The surface that the binder covers on this bacterial transcriptional repressor is a patchwork of helices and loops, where charged side chains lie among nonpolar ones and stretches of exposed backbone. The binder is a 63-residue miniprotein that lays two helices across it.

Target sequence: MKKGQTDNSLDIFIEACKKNGLKVTPQRVEIYKELIKLNDHPSATEIYQRIKKKFPHISFDTVNRTLQKLVETGIARLVEDYEDIKRYDGIMERHHHFHCLKCHRIIDVYDKRLEEINIPPVLANQFTVVDTKIVFAGICDQCKK

Starting binder sequence: SEREEYRRESIKIRKRVIRRLKRELRKLRRKMGGKPEGEKLIKAIKMKIRIYETQVKILEALL

Modelled complex:
Amino acid sequence: MKKGQTDNSLDIFIEACKKNGLKVTPQRVEIYKELIKLNDHPSATEIYQRIKKKFPHISFDTVNRTLQKLVETGIARLVEDYEDIKRYDGIMERHHHFHCLKCHRIIDVYDKRLEEINIPPVLANQFTVVDTKIVFAGICDQCKK
Amino acid sequence: SEREEYRRESIKIRKRVIRRLKRELRKLRRKMGGKPEGEKLIKAIKMKIRIYETQVKILEALL
């Protein structure tokens, strides 16, 4: 289920910015819209190239700082990437990612069984666990023979 | 719908994590509050709680 999100996504964004002390500017609105538009896990560079069409004088630094701020506030998520390129996700439903080692596709994985993974006792009793992330890596359907 | 079911489950899990982290935060403040190494961890936990609370509100608005 890719796009089928509510038509009020912009109102939700504005409300979240307000509650987190983020000013709503035309540039930030457009950055967020590009983030959720295609569900393609864009990099800051890809967002920047898309935004320049509407805001020719926007700097890469402005786009990059905005994306970082969205992650810091929880309005966006950072996708772990083995290629040291940060990618971003605006989808809030809990899901995980598969990374193809051959073509480098990133595919969303939605599976309820992944939601019930418990912190192992070896960590839970002696450690304070703040975060858990699941990443799958391998060869995608298109890259298999 | 399956999308709404995923949203509800995402909310439920995040709320459970928030409750756990708030309990851990209270314990940590009592034990290490004011110590430099404790303050870094306190800040990290508070940040994660805030992020999850924001995401819960977004998910609730999508229902």

All structures here are computed, and the effect of each edit on binding is predicted from them, not measured. Each design is made from the best one so far, called the reference, and compared with it. The starting binder is the first reference.

The edit R7->D, in the binder's first helix, is predicted to be severely damaging. In the reference, R7 rests against target E93 and forms a salt bridge with it. Aspartate would face that carboxylate with a shorter side chain of the same charge, probably turning attraction into repulsion, although the variant cannot be placed reliably on the target. R7 stays.

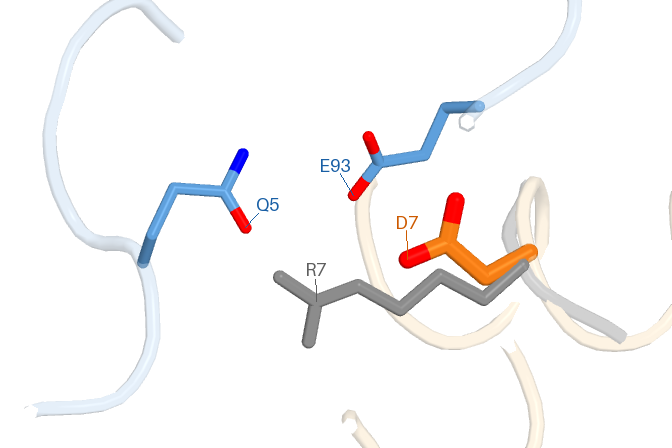
R7->D, with the variant laid onto the reference pose near target Q5 and E93; the old side chain is gray, the new one orange and the target's residues blue. These views use one predicted model apiece and draw its polar contacts as dashes; the text follows the consensus of the predictions, so the two can differ.

One turn earlier, R3->V is tolerated, with no clear change in the prediction. R3 also forms a salt bridge with target E93, whereas valine only grazes that residue. Arginines that share a partner need not be equally valuable, and this one, near the end of the helix, appears dispensable. With nothing gained, the reference keeps R3.

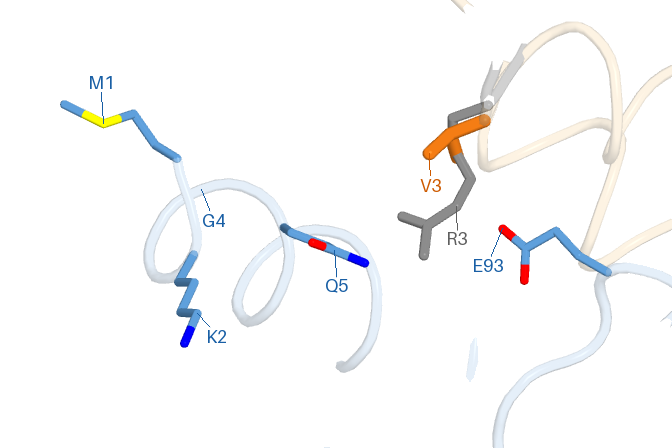
R3->V beside target E93 and the N-terminal residues M1, K2, G4 and Q5.

The design with S10->Y, also in the first helix, comes out behind in the prediction. Serine sits against target R94 and hydrogen-bonds to its backbone. A tyrosine ring may be too bulky for so close an approach, but the variant's binding arrangement is too uncertain to confirm a clash. Serine is retained.

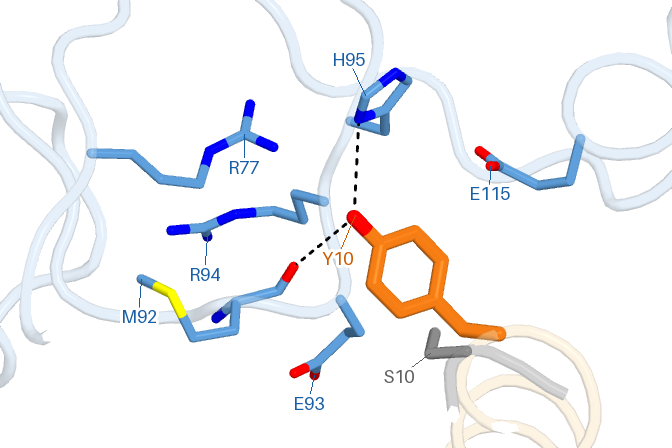
S10->Y with target R77, E115 and the loop from M92 to H95.

Farther along that helix, R20->I is predicted to be harmless but no improvement. Arginine's hydrogen bond to the backbone of target V129 gives way to isoleucine packing against target T128 and V130. Binder V17 also reaches V130, while binder I13, E24 and K48 each lose some packing. The gains and losses seem to cancel, and the edit is not kept.

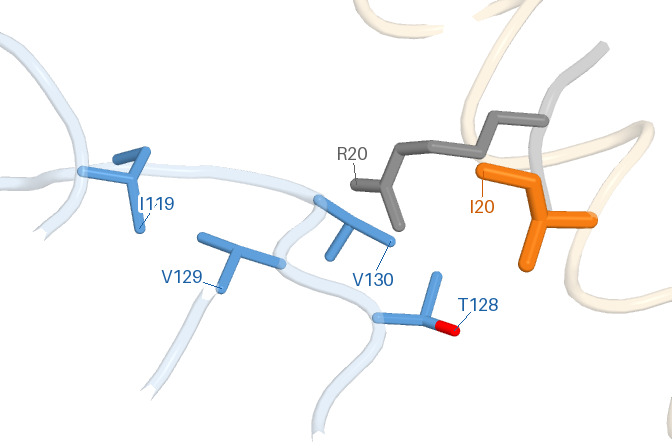
R20->I among target I119, T128, V129 and V130.

The charge reversal E5->K leaves the prediction about level. Near the start of the first helix, E5 forms a salt bridge with target K112; lysine finds no lasting partner, and the hydrogen bond from binder T54 to target N20 also disappears. The bridge may be worth little, as is common for ion pairs open to water. The reference is unchanged.

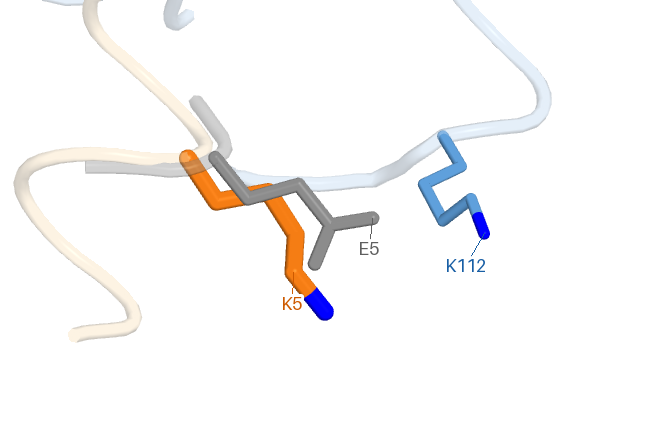
E5->K and target K112.

In the second helix, L41->I is predicted to be neutral. Neither isomer makes steady contact with the target, and although binder I45 gains packing against target V130, no advantage follows. Leucine remains.

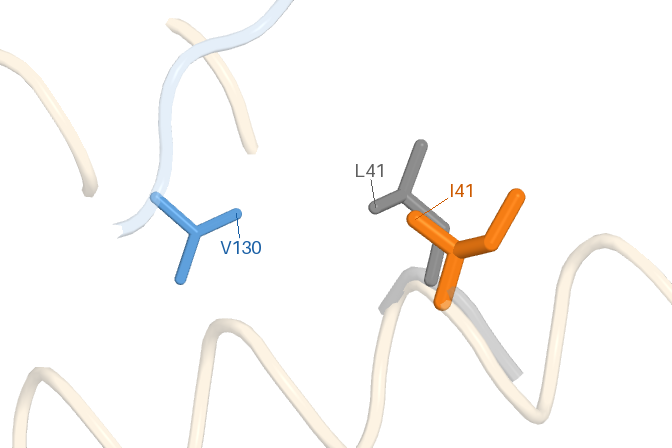
L41->I shown with target V130.

The edit I51->Q, in the same helix, is predicted to stabilize the complex. Isoleucine lies against target E72 and G74, where a helix runs into a loop. Glutamine keeps the G74 contact and adds a hydrogen bond to the backbone of target V71. Carbonyls at the end of a helix often lack partners, which may explain why an amide suits this spot better than a hydrocarbon. This design becomes the reference.

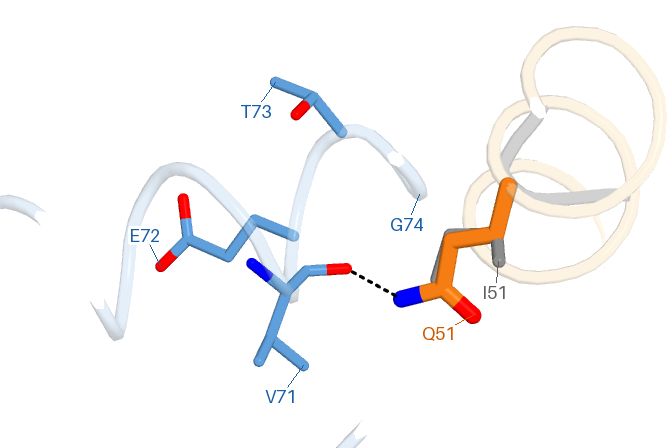
I51->Q against target V71, E72, T73 and G74.

With E24->L in the first helix, the design comes out neither ahead nor behind in the prediction. Glutamate hydrogen-bonds to target T128, while leucine only brushes T128 and V130. Binder V17, R20 and L21 gain packing around target V130 and D131, but binder K48 loses its packing there and R20 its backbone hydrogen bond. This looks like an even exchange, and E24 stays.

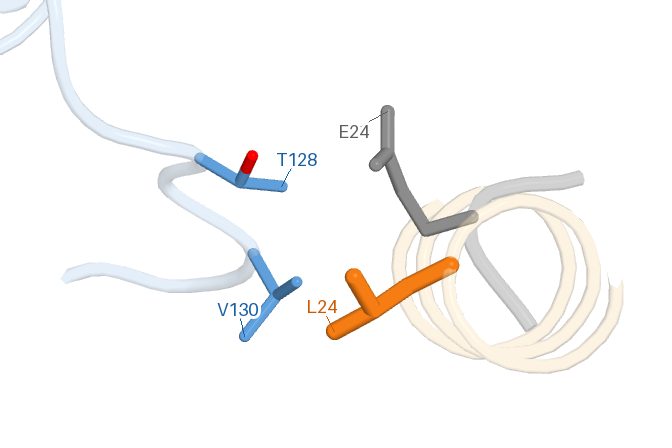
E24->L near target T128 and V130.

S10->E is predicted to be harmful. Glutamate still touches target R94, but it lacks serine's backbone hydrogen bond and brings a negative charge close to target E115. Binder Q55 also loses its hold on target G74 and M92, and new contacts from binder Y6, R14 and Y52 do not make up the difference. Taken with the tyrosine result, this suggests a site suited to a small hydrogen-bonding residue, and the reference keeps S10.

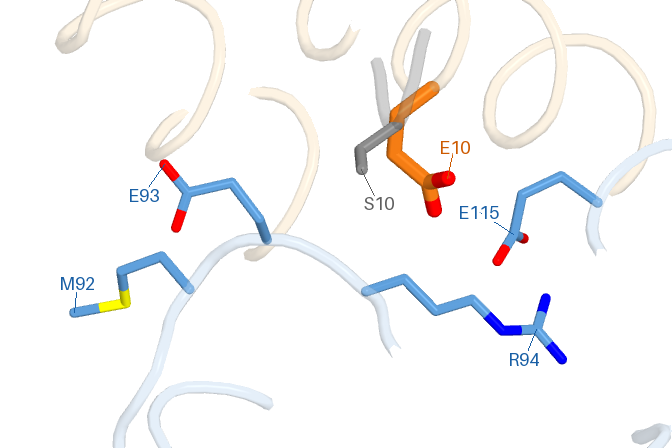
S10->E with target M92, E93, R94 and E115.

In the second helix, T54->Y is predicted to destabilize the complex greatly. Threonine nestles against target T73 and G74, hydrogen-bonding to the T73 backbone and to target N20. No dependable placement emerges for the tyrosine variant. A plausible reading is that the ring cannot fit where threonine does and carries its hydroxyl too far out to serve the same partners. The edit is dropped.

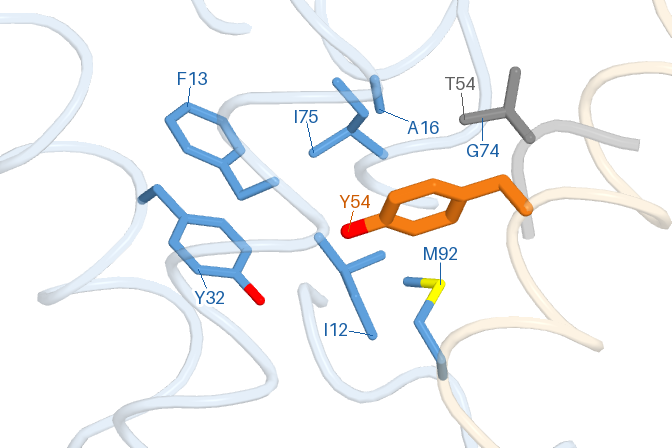
T54->Y amid target I12, F13, A16, Y32, G74, I75 and M92.

A turn farther on, K57->F comes out ahead in the prediction. Lysine holds a positive charge near target K19, whereas phenylalanine lies along the target helix against E15, A16 and K19. The edit probably both relieves repulsion and buries surface, since alanine and the carbon stems of charged residues can make a good bed for a ring. Binder L59 also gains contact with target E93. F57 joins Q51 in the reference.

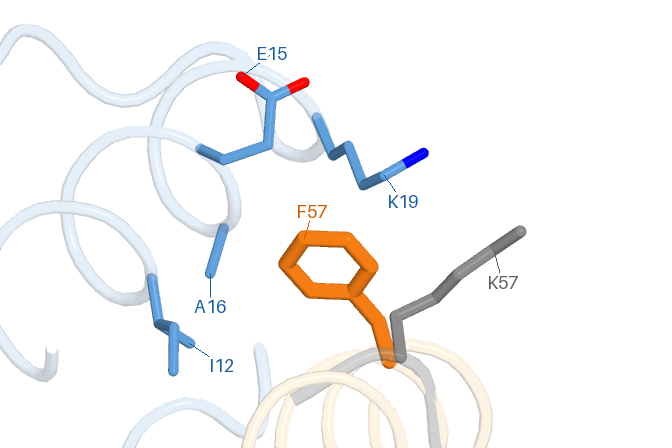
K57->F beside target I12, E15, A16 and K19.

The conservative edit R20->K is tolerated in the prediction, without benefit. Lysine scarcely reaches target V129, so arginine's hydrogen bond to that backbone is lost, along with some packing by binder I13 and K48. As with isoleucine at this position, the bond appears to matter little. R20 is retained.

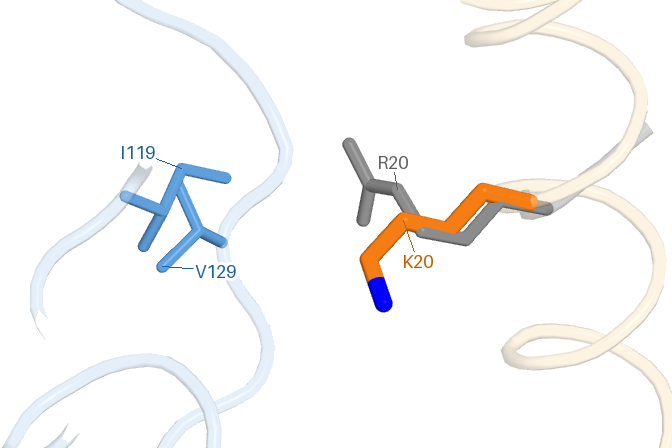
R20->K near target I119 and V129.

Q51->L is predicted to be damaging. In the current reference, glutamine hydrogen-bonds to the backbone of target V71 and E72; leucine cannot, and is left resting on target G74. Binder R50 also loses its bond to the backbone of target N20, and binder T54 its contact with target I75. Leucine and isoleucine both trail glutamine, which supports a role for the amide. Q51 stays.

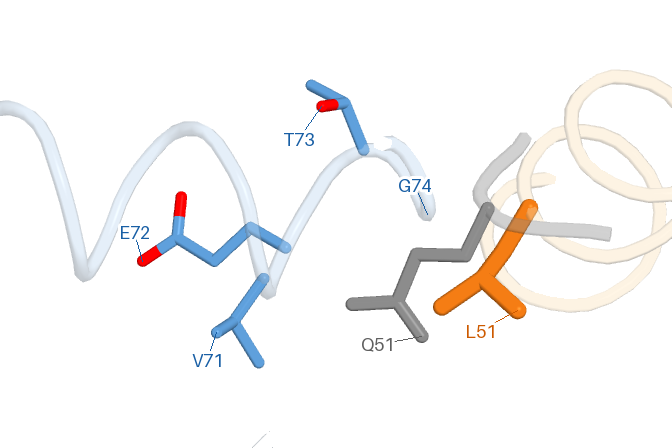
Q51->L with the target segment from V71 to G74.

At the same position, Q51->H falls behind the reference in the prediction. Histidine hydrogen-bonds to the backbone of target V71, E72 and G74, so its own contacts do not explain the result. As with leucine, binder Y52 gains hydrogen bonds to target V130 and D131, while binder R50 loses its backbone bond and T54 some packing. Perhaps the flexible glutamine can bond here without unsettling its neighbors. It is kept.

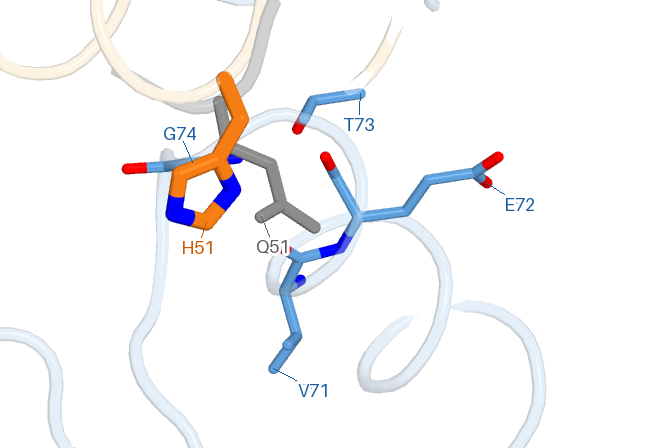
Q51->H facing target V71, E72, T73 and G74.

Made together in the first helix, Y6->R and V17->D are predicted to be advantageous. Arginine preserves tyrosine's contact with target Y110 and also reaches target E93, whose charge complements its own. Position 17 has no steady target contact before or after. Elsewhere, binder R20 gains packing with target I119, and binder R14 trades its bond to the backbone of target M92 for a place against the like-charged target R94. Neither edit can be credited alone, and both pass into the reference.

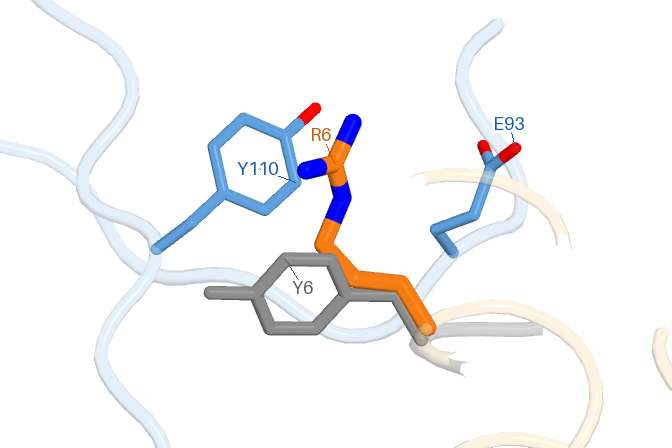
Y6->R with target E93 and Y110.

In the second helix, R50->Q makes little difference to the prediction. Arginine hydrogen-bonds to both the side chain and the backbone of target N20, and glutamine keeps only the side-chain bond. That seems sufficient, which also cautions against blaming the position 51 results on the lost R50 bond alone. The reference keeps R50.

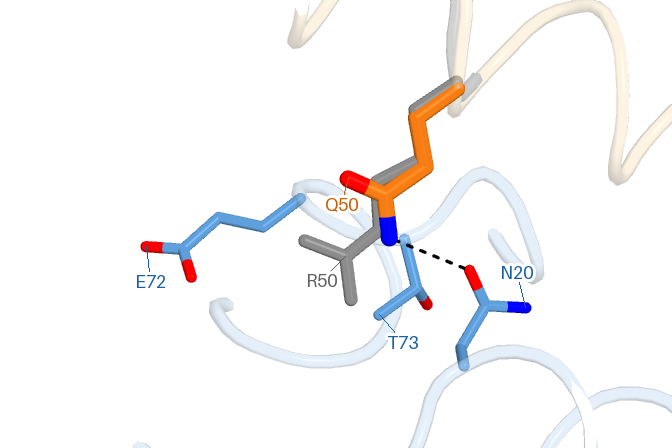
R50->Q near target N20, E72 and T73.

R14->N, in the middle of the first helix, is predicted to be helpful. Arginine crowds its positive charge against target R77 and R94, while the shorter, neutral asparagine hydrogen-bonds to R94. Replacing repulsion with a polar bond is the likely benefit. Binder E9 and S10 also gain packing, though binder R16 now lies near the like charge of target R94 and binder E24 parts from target T128. N14 is carried forward.

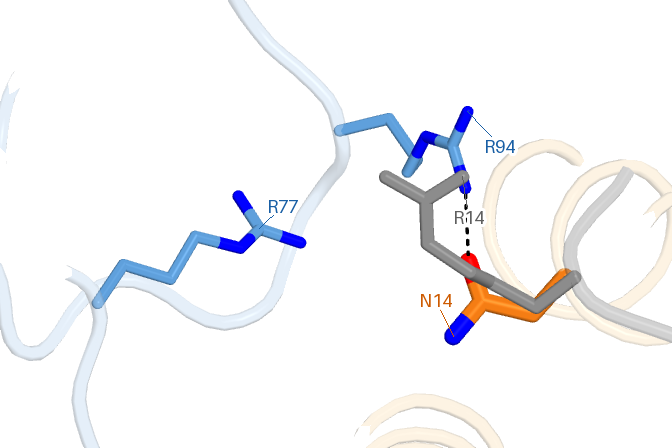
R14->N with target R77 and R94.

The design combining E9->P in the first helix with L59->F in the second comes out far behind in the prediction. Proline gives up glutamate's contact with target K112, while phenylalanine touches target M92 and E93 as leucine does. Binder R7 loses its salt bridge to E93 and bonds to the M92 backbone instead. Proline may distort the helix, or the larger ring may displace R7; the two effects cannot be separated. Neither edit is kept.

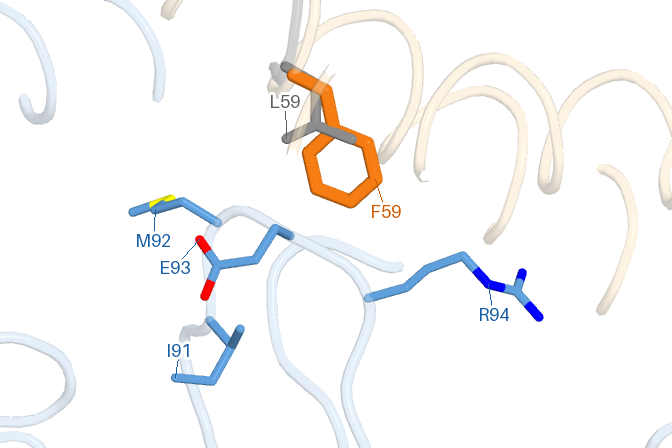
L59->F beside target I91, M92, E93 and R94.

The best design overall therefore carries Y6->R, R14->N, V17->D, I51->Q and K57->F. It comes out far ahead of the starting binder in the prediction, with a confidently modelled interface.

Final binder sequence: SEREERRRESIKINKRDIRRLKRELRKLRRKMGGKPEGEKLIKAIKMKIRQYETQVFILEALL

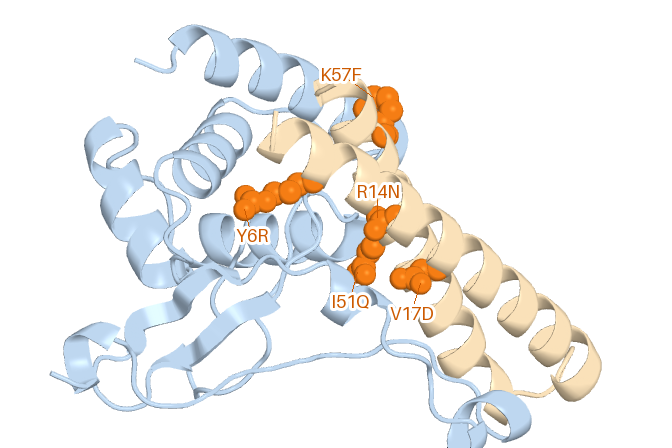
The whole final complex, with the target pale blue, the binder pale orange and the side chains that differ from the start as orange spheres.

Along the binder's first helix, the predictions favor a close match to the target loop bearing E93 and R94: arginine at position 7 for the salt bridge, a small serine at 10 for the backbone, and a neutral amide at 14 beside the target's arginines. Binder R6 and D17 are favored as a pair, and in the final model D17 forms a salt bridge with target R94. Binder positions 3, 5, 20, 24, 41 and 50 accept the substitutions tried with little effect.

Along the second helix, the predictions favor glutamine at 51 and threonine at 54, bonding to the target backbone between V71 and T73, and phenylalanine at 57 against target A16 and its neighbors. Binder I58, A61 and L62 cover target I12, and binder K48 pairs with target D131, though no edit tests them. The choices to avoid, on these predictions, are an acid at 7, larger side chains at 10 or 54, a hydrocarbon or histidine at 51, a positive charge at 14 or 57, and proline at 9 combined with phenylalanine at 59.